# Tuning a minibinder against a maltogenic amylase C-terminal domain

The target was a maltogenic amylase C-terminal domain-containing protein from Enterococcus. The site spanned helices, strands and loops, mixing aliphatic and aromatic side chains with polar and charged ones.

Target sequence: MPVGNTEEINVEAALAAQNSLFYTYQKLIELRKELPVIVYGKYQVIETEEPNVLAYLRSLKKQKILVVVNFSDQKTTFPIGKYRVKQVLIQNYKKKITNNLLPYEAFSALIY

The starting binder had 74 residues and met the site with its first and third helices.

Starting sequence: SSKKKIKKKMKKFKKSVKKLLKAKASSSSSSSSEEKARMKTELGIQLKQLAELLKEEDEAAAQAIIIAIIAAIQ

The two are predicted to dock like this:
């Protein structure tokens, strides 16, 4: 994609000096290759009660991906029970996904 | 003070990502491809600044900004 080429170069360059972040970025690139919904899926922003939470959906045909990010250094909540998680794709904490979000907790999941 | 700077930049980053996501969600032509490209460029600059500040401070926060953008920057 033309726009993706320019901005991907900028993001990749910003992360190249940080080996651990580079591995995370590479894993997300691999998921993009495996899941067309990440590339071509429609976007839908989910409005949240908590001001520091960003949540959105990507959808393509029957495939849906939920992304949730706590952008604060304090615990917060997201009502995960409104969704049926099929498979967690990536998460930055090793824990079960619940309504409680740890500081800076982020994940992406396939949902039904 | 470093934590305070990170908090301020994280709030700005969240707003910038949300703005791009809303632009991408619109089926109308209200956001041009040039405007979306400028949003992505600004987001890349913010990402670089945050990545430098976070690499020695908070790995979870650094991973969060990566997770937030990779599905949005297409």
């Amino acid at each position: 994609m033309p726009v993706g080429n320019t901005e991907e170069i900028n993001v990749e360059a910003a992360l190249a000096a940080q080996n651990s972040l580079f591995y995370t970025y590479q894993k997300l690139i691999e998921l993009r290759k495996e899941l067309p919904v990440i590339v071509y899926g429609k976007y839908q922003v989910i409005e949240t009660e908590e001001p520091n939470v960003l949540a959105y959906l990507r959808s393509l045909k029957k495939q849906k991906i939920l992304v949730v990010v706590n952008f604060s250094d304090q615990k917060t909540t997201f009502p995960i029970g409104k969704y049926r998680v099929k498979q967690v794709l990536i998460q930055n904490y090793k824990k079960k996904i619940t309504n409680n979000l740890l500081p800076y907790e982020a994940f992406s999941a396939l949902i039904y | 003070s470093s934590k305070k700077k990170i908090k301020k930049k994280m709030k700005k980053f969240k707003k910038s990502v949300k703005k791009l996501l809303k632009a991408k969600a619109s089926s109308s032509s209200s956001s041009s491809s040039e405007e979306k490209a400028r949003m992505k460029t600004e987001l890349g600059i913010q990402l670089k600044q945050l990545a430098e500040l976070l690499k020695e401070e908070d790995e979870a926060a650094a991973q969060a900004i990566i997770i937030a953008i990779i599905a949005a920057i297409q």

All structures and binding effects here were inferred by computation, not observed in experiments. Each round mutated the best binder so far, the baseline, and was compared with it.

## Round 1: K22G and K40D

Against the baseline, the K22G and K40D variant lost on predicted affinity. Binder K22, in helix 1, had packed against target V45 and formed a salt bridge with target E47. Glycine did neither, and binder K18 lost the same two contacts. Position 40, in helix 2, had no lasting target contact either way. The lost pairings and glycine's tendency to loosen helices may both have contributed. The baseline stayed.

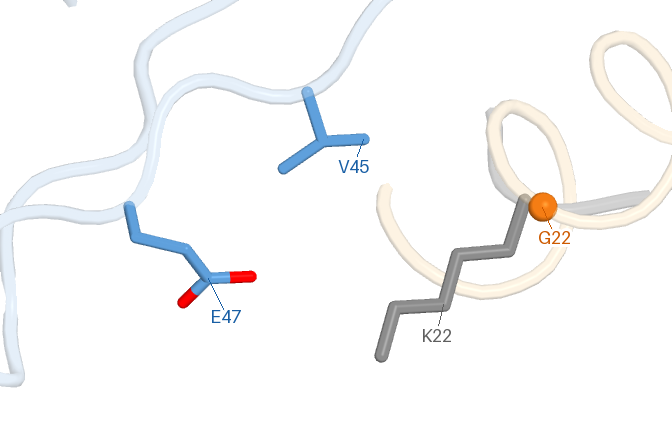
K22G beside target V45 and E47, with the old side chain gray, the new one orange and target residues blue. Each close-up shows one of several predicted models, with close polar atoms joined by dashes; the text goes by what most predictions agree on, which may be fewer bonds.

## Round 2: V17L and A71L

In the computational screen, V17L and A71L were predicted to strengthen binding. In helix 1, L17 lay against target L54 just as valine had. In helix 3, A71 had touched target Y56, whereas the longer leucine reached target L28, I38 and V67 and kept the backbone hydrogen bond to target R58. Binder A72 also gained backbone hydrogen bonds to target Y43 and Y56.

Filling a hydrophobic pocket was a plausible explanation, though neither mutation was tested alone. Both entered the baseline.

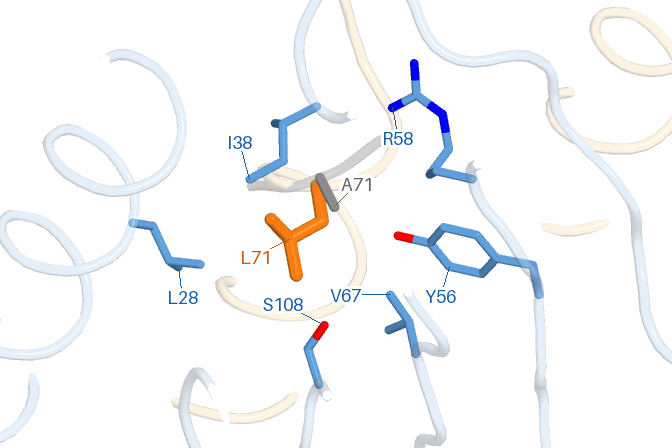
A71L with target L28, I38, Y56, R58, V67 and S108.

## Round 3: A25K and Q63I

For A25K and Q63I, the prediction was a decline in affinity. Binder A25 had rested on target Y43, which the lysine only grazed. In helix 3, I63 kept glutamine's contact with target N92 and added target L21 and T24. That extra packing brought no net benefit, and the contacts did not clearly explain why. Neither mutation was kept.

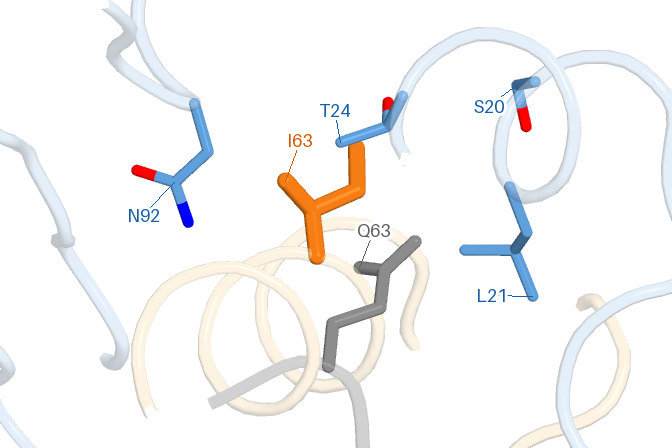
Q63I with target S20, L21, T24 and N92.

## Round 4: K7R, M10H and K14D

Next came K7R, M10H and K14D, all in helix 1. They hurt predicted binding badly. R7 lost lysine's salt bridge to target D73, and H10 kept methionine's contact with target Y104 but not with target F71.

Binder K14 had hydrogen-bonded to the backbone of target P51 while lying along target N52, L54 and F71. Aspartate retained only F71 and added a hydrogen bond to target Y104. A short acid can copy neither lysine's reach nor its donation to a backbone carbonyl, which may have mattered here. All three were dropped.

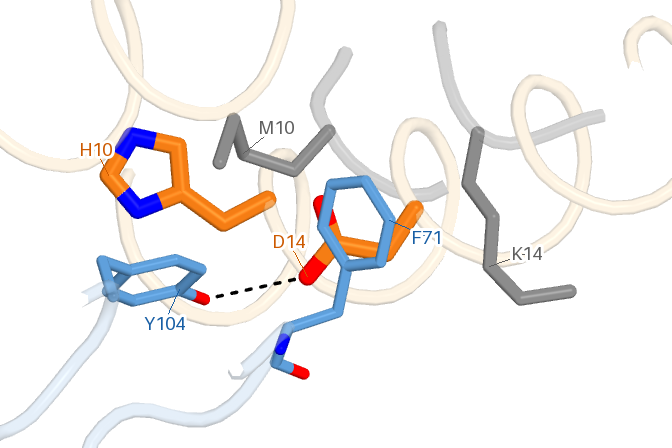
K14D and M10H with target F71 and Y104, the old binder overlaid on the new pose.

## Round 5: A61F, I70Y and A72R

The A61F, I70Y and A72R variant lost heavily to the baseline on predicted affinity. In helix 3, F61 added target F71 to alanine's contact with target Y104. Y70 kept target L28 but traded target Y25 for I29 and R32. R72 packed against target Y43 and Y56 but lost the backbone hydrogen bond to Y43.

Binder K14, though unchanged, let go of target P51, N52 and L54. Three larger side chains may have disturbed how the helices sat together on the target. The baseline held.

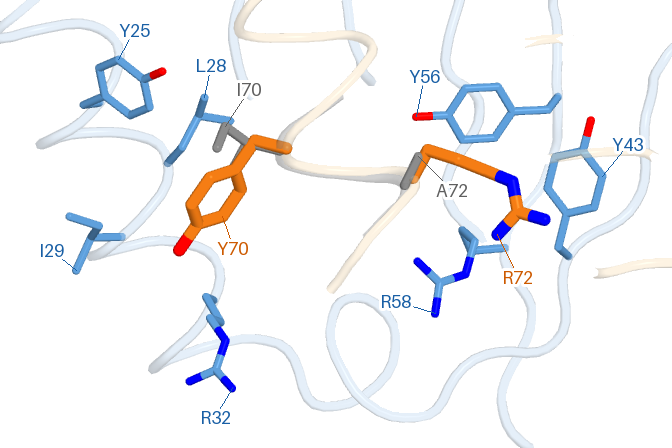
A72R and I70Y with target Y25, L28, I29, R32, Y43, Y56 and R58.

## Round 6: K18M and A64F

K18M and A64F were predicted to weaken binding sharply. In helix 1, methionine preserved lysine's packing on target V45 and L54 but, being neutral, could not pair with target E47. Binder K22 lost its bridge to that glutamate too.

In helix 3, F64 spread beyond alanine's partner, target Y104, to target V69, F71 and A106. The ring touched more of the target but may have been too bulky for the space. Both mutations were discarded.

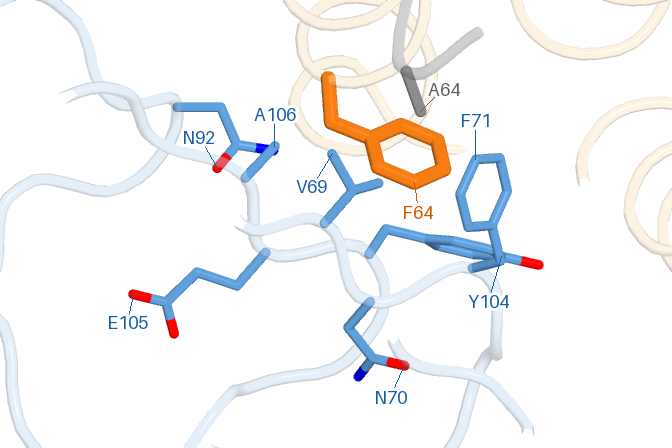
A64F with target V69, N70, F71, N92, Y104, E105 and A106.

## Round 7: A51I, E56D and A60Q

With A51I, E56D and A60Q, predicted affinity improved. Binder positions 51, in helix 2, and 56, in the following loop, had no lasting target contact before or after. In helix 3, Q60 kept alanine's backbone hydrogen bond to target N92 and its packing on target Y93, and added a hydrogen bond to the N92 backbone.

Further along, the backbones of binder I70 and I73 gained hydrogen bonds to target R32. These polar contacts may have helped, although the gain could not be assigned to one mutation. All three joined the baseline.

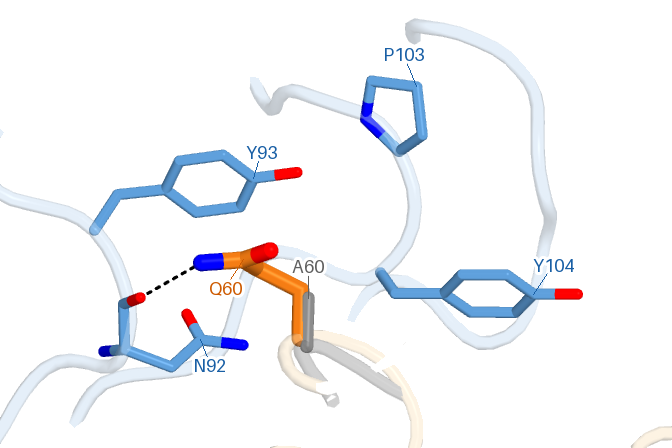
A60Q with target N92, Y93, P103 and Y104.

## Round 8: K7H, K18M and K24F

Then came K7H, K18M and K24F in helix 1. They made little difference to predicted binding. H7 lost the salt bridge to target D73, but binder K3 took it over. F24 leaned on target Y43 as lysine had, and M18 kept target V45 and L54.

Both salt bridges to target E47 disappeared again, this time without an overall penalty. That suggested they were dispensable and shifted suspicion for round 6 toward A64F. The baseline was unchanged.

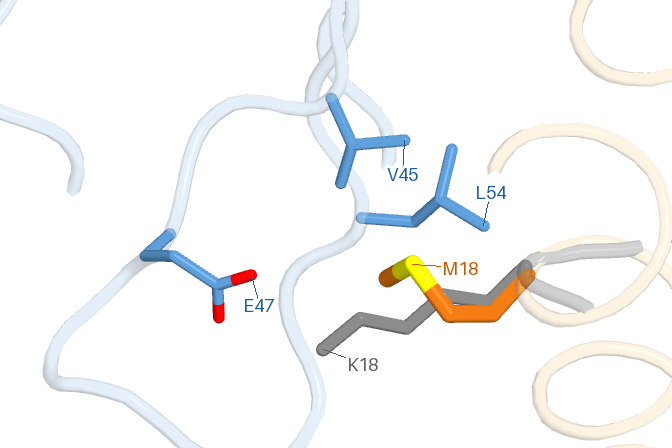
K18M with target V45, E47 and L54.

## Round 9: A25G, Q60E and I66L

The A25G, Q60E and I66L variant roughly tied the baseline on predicted affinity. G25 retained little of alanine's contact with target Y43, while L66 met target L21 as isoleucine had.

E60 kept its own backbone's hydrogen bond to target N92 and its packing on target Y93, but lost the bond to the N92 backbone. That extra bond therefore seemed inessential. None of the three was adopted.

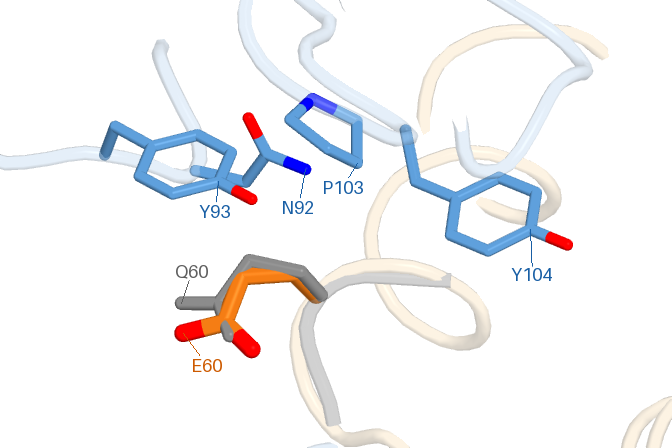
Q60E with target N92, Y93, P103 and Y104.

## Round 10: A62V, A64Q and I66G

A62V, A64Q and I66G were predicted to leave binding about the same. In helix 3, V62 kept alanine's contact with target L21, while G66 gave up most of isoleucine's. Q64 left target Y104, hydrogen-bonding to target Y93 and, through its backbone, to target N92.

Position 64 could thus accept a longer side chain, perhaps because flexible, polar glutamine found other partners. The baseline remained.

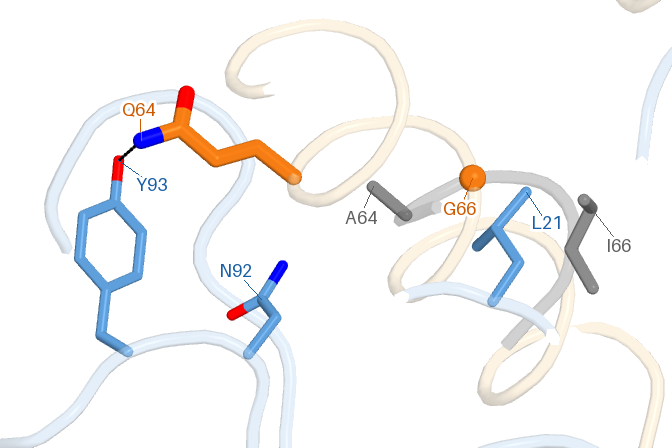
A64Q and I66G with target L21, N92 and Y93, the old binder overlaid on the new pose.

## Round 11: I67L and A72I

Predicted affinity declined with I67L and A72I. Binder I67 had packed on target I90 and A106, and leucine added target T24, L28, Q91 and N92. I72 touched target Y43 and Y56 but lost alanine's backbone hydrogen bonds to both.

Nearby, binder L71 slipped off target V67. A branched side chain at 72 may have unsettled the end of helix 3, outweighing the broader packing at 67. Both were set aside.

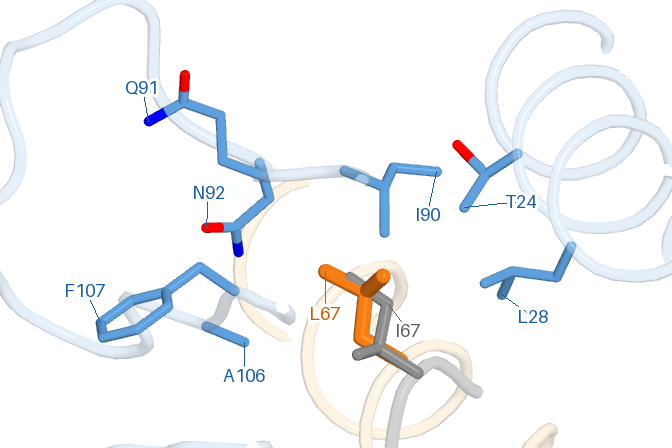
I67L with target T24, L28, I90, Q91, N92, A106 and F107.

## Round 12: E52Q and I70M

The next pair was E52Q and I70M. It left predicted binding essentially unchanged. Binder position 52, in helix 2, made no lasting target contact in either form. M70 preserved isoleucine's packing on target Y25 and L28 and its backbone hydrogen bond to target R32, and also reached target I29. One nonpolar chain apparently stood in for another, and the baseline stayed.

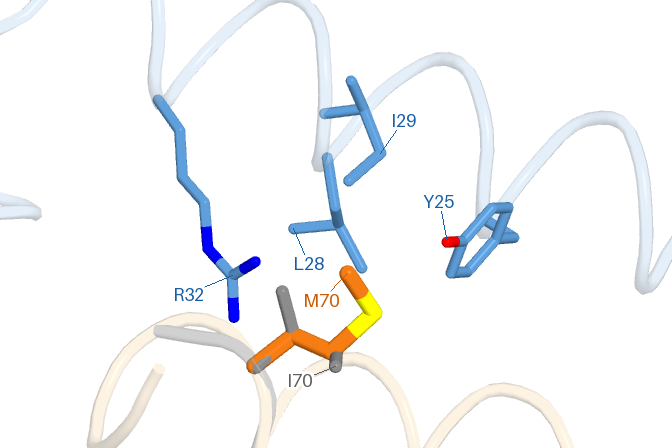
I70M with target Y25, L28, I29 and R32.

## Round 13: F13W, A64L and L71A

Against the baseline, the F13W, A64L and L71A variant lost by a wide margin on predicted affinity. W13 still met target F71, and L64 still met target Y104. A71, however, lost leucine's contacts with target L28, I38 and V67 and its backbone hydrogen bond to target R58, only brushing target Y56.

Together with round 2, this pointed to the value of L71, though a larger hydrophobe at 64 could have shared the blame. Nothing was carried forward.

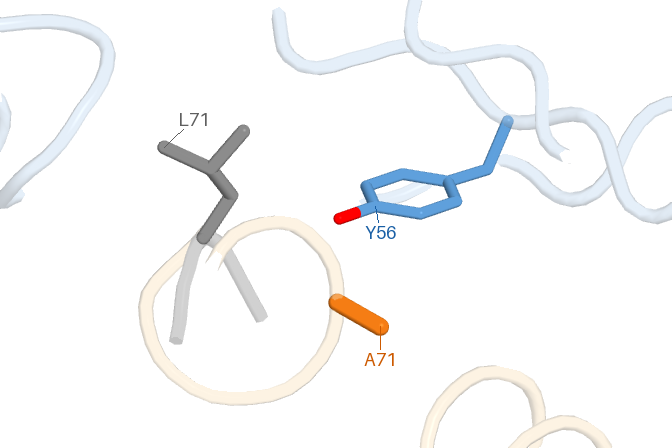
L71A with target Y56, the old binder overlaid on the new pose.

## Round 14: A61G, A62I and I73T

In the screen, A61G, A62I and I73T were predicted to have little effect on binding. G61 largely withdrew from target Y104, and I62 kept alanine's contact with target L21. In the binder's tail, T73 held isoleucine's hydrogen bond to target R32, which made sense for a bond formed by the backbone. The baseline was retained.

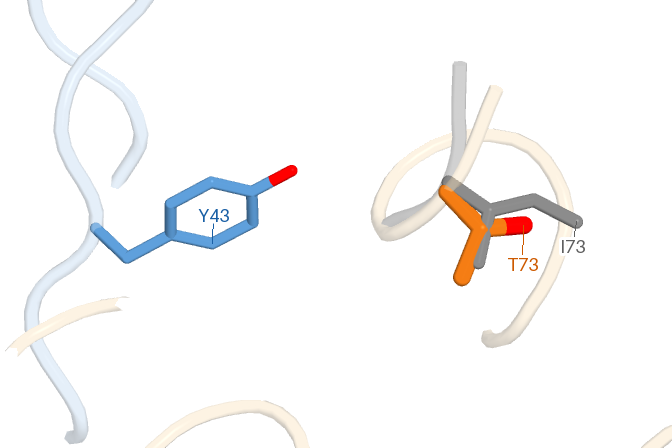
I73T with target Y43.

## Round 15: K22Y and A72F

For K22Y and A72F, the forecast was lower affinity. Y22 still packed on target V45 and replaced the salt bridge to target E47 with a hydrogen bond. F72 lost all of alanine's contacts, including the backbone hydrogen bonds to target Y43 and Y56.

Every enlargement at 72 had cost at least one of those bonds, suggesting that the backbone needed a small side chain to get close. Each had come with other mutations, however. This pair was dropped.

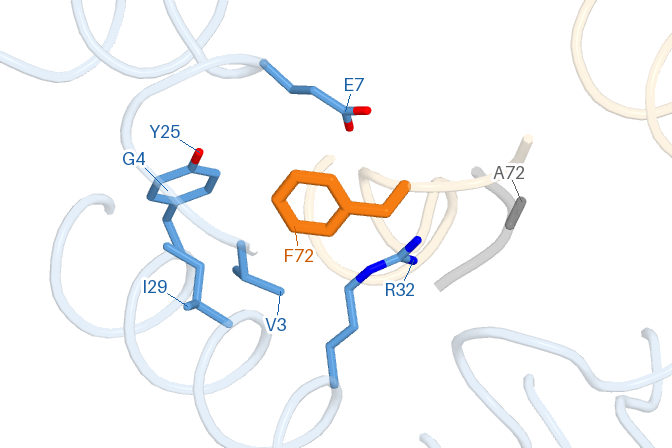
A72F with target V3, G4, E7, Y25, I29 and R32, the old binder overlaid on the new pose.

## Round 16: E59V and Q60R

Then came E59V and Q60R at the start of helix 3. They scarcely changed predicted binding. V59 lost glutamate's hydrogen bond to target S20 and only skimmed target A17 and L21. R60 kept both of glutamine's hydrogen bonds to target N92 and its packing on target Y93. With acidic and basic replacements both tolerated, charge at 60 seemed unimportant. The baseline stood.

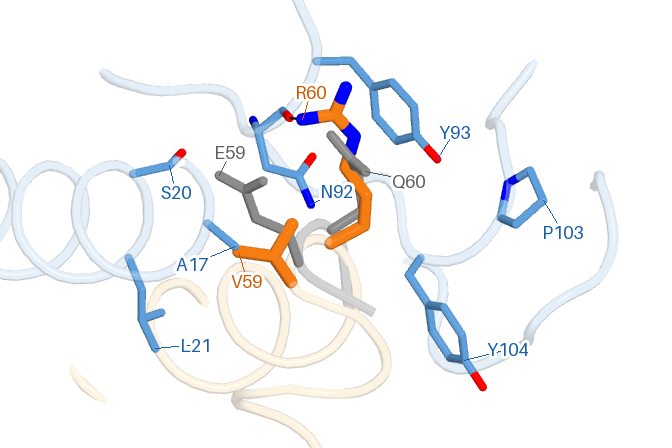
Q60R and E59V with target A17, S20, L21, N92, Y93, P103 and Y104.

## The resulting design

The best design came from round 7 and carried V17L, A51I, E56D, A60Q and A71L. It was predicted to bind far better than the start, with a confidently modelled interface.

Final sequence: SSKKKIKKKMKKFKKSLKKLLKAKASSSSSSSSEEKARMKTELGIQLKQLIELLKDEDEQAAQAIIIAIILAIQ

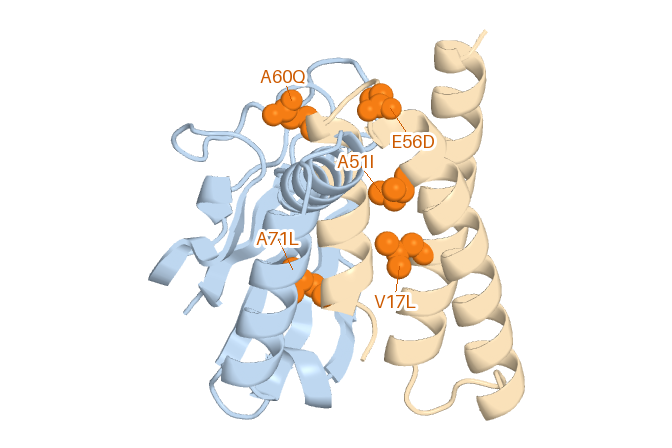
The final complex, with the target pale blue, the binder pale orange and side chains that differ from the start as orange spheres.

## What this target wants

Most mutations were tested in groups, so preferences at single positions remain inferences.

In binder helix 3, the predictions favored leucine at 71, reaching target L28, I38 and V67, and alanine at 72, with its backbone bonded to target Y43 and Y56. Isoleucine suited 67, against target I90 and A106, while isoleucine or methionine suited 70, against target Y25 and L28. At 60, glutamine, glutamate and arginine all served beside target N92 and Y93.

In binder helix 1, the predictions favored keeping M10 and F13 against target F71, leucine at 17 against target L54, and a long hydrogen-bond donor, K14, reaching the backbone of target P51. Salt bridges to target E47 appeared optional.

The variants predicted to bind worse argued against shrinking binder position 71, enlarging 72, placing an acid at 14, adding aromatic rings at 61 or 70, or putting a large hydrophobe at 64. Touching more of the target was often not enough: the predictions favored a snug hydrophobic fit that left the backbone hydrogen bonds intact.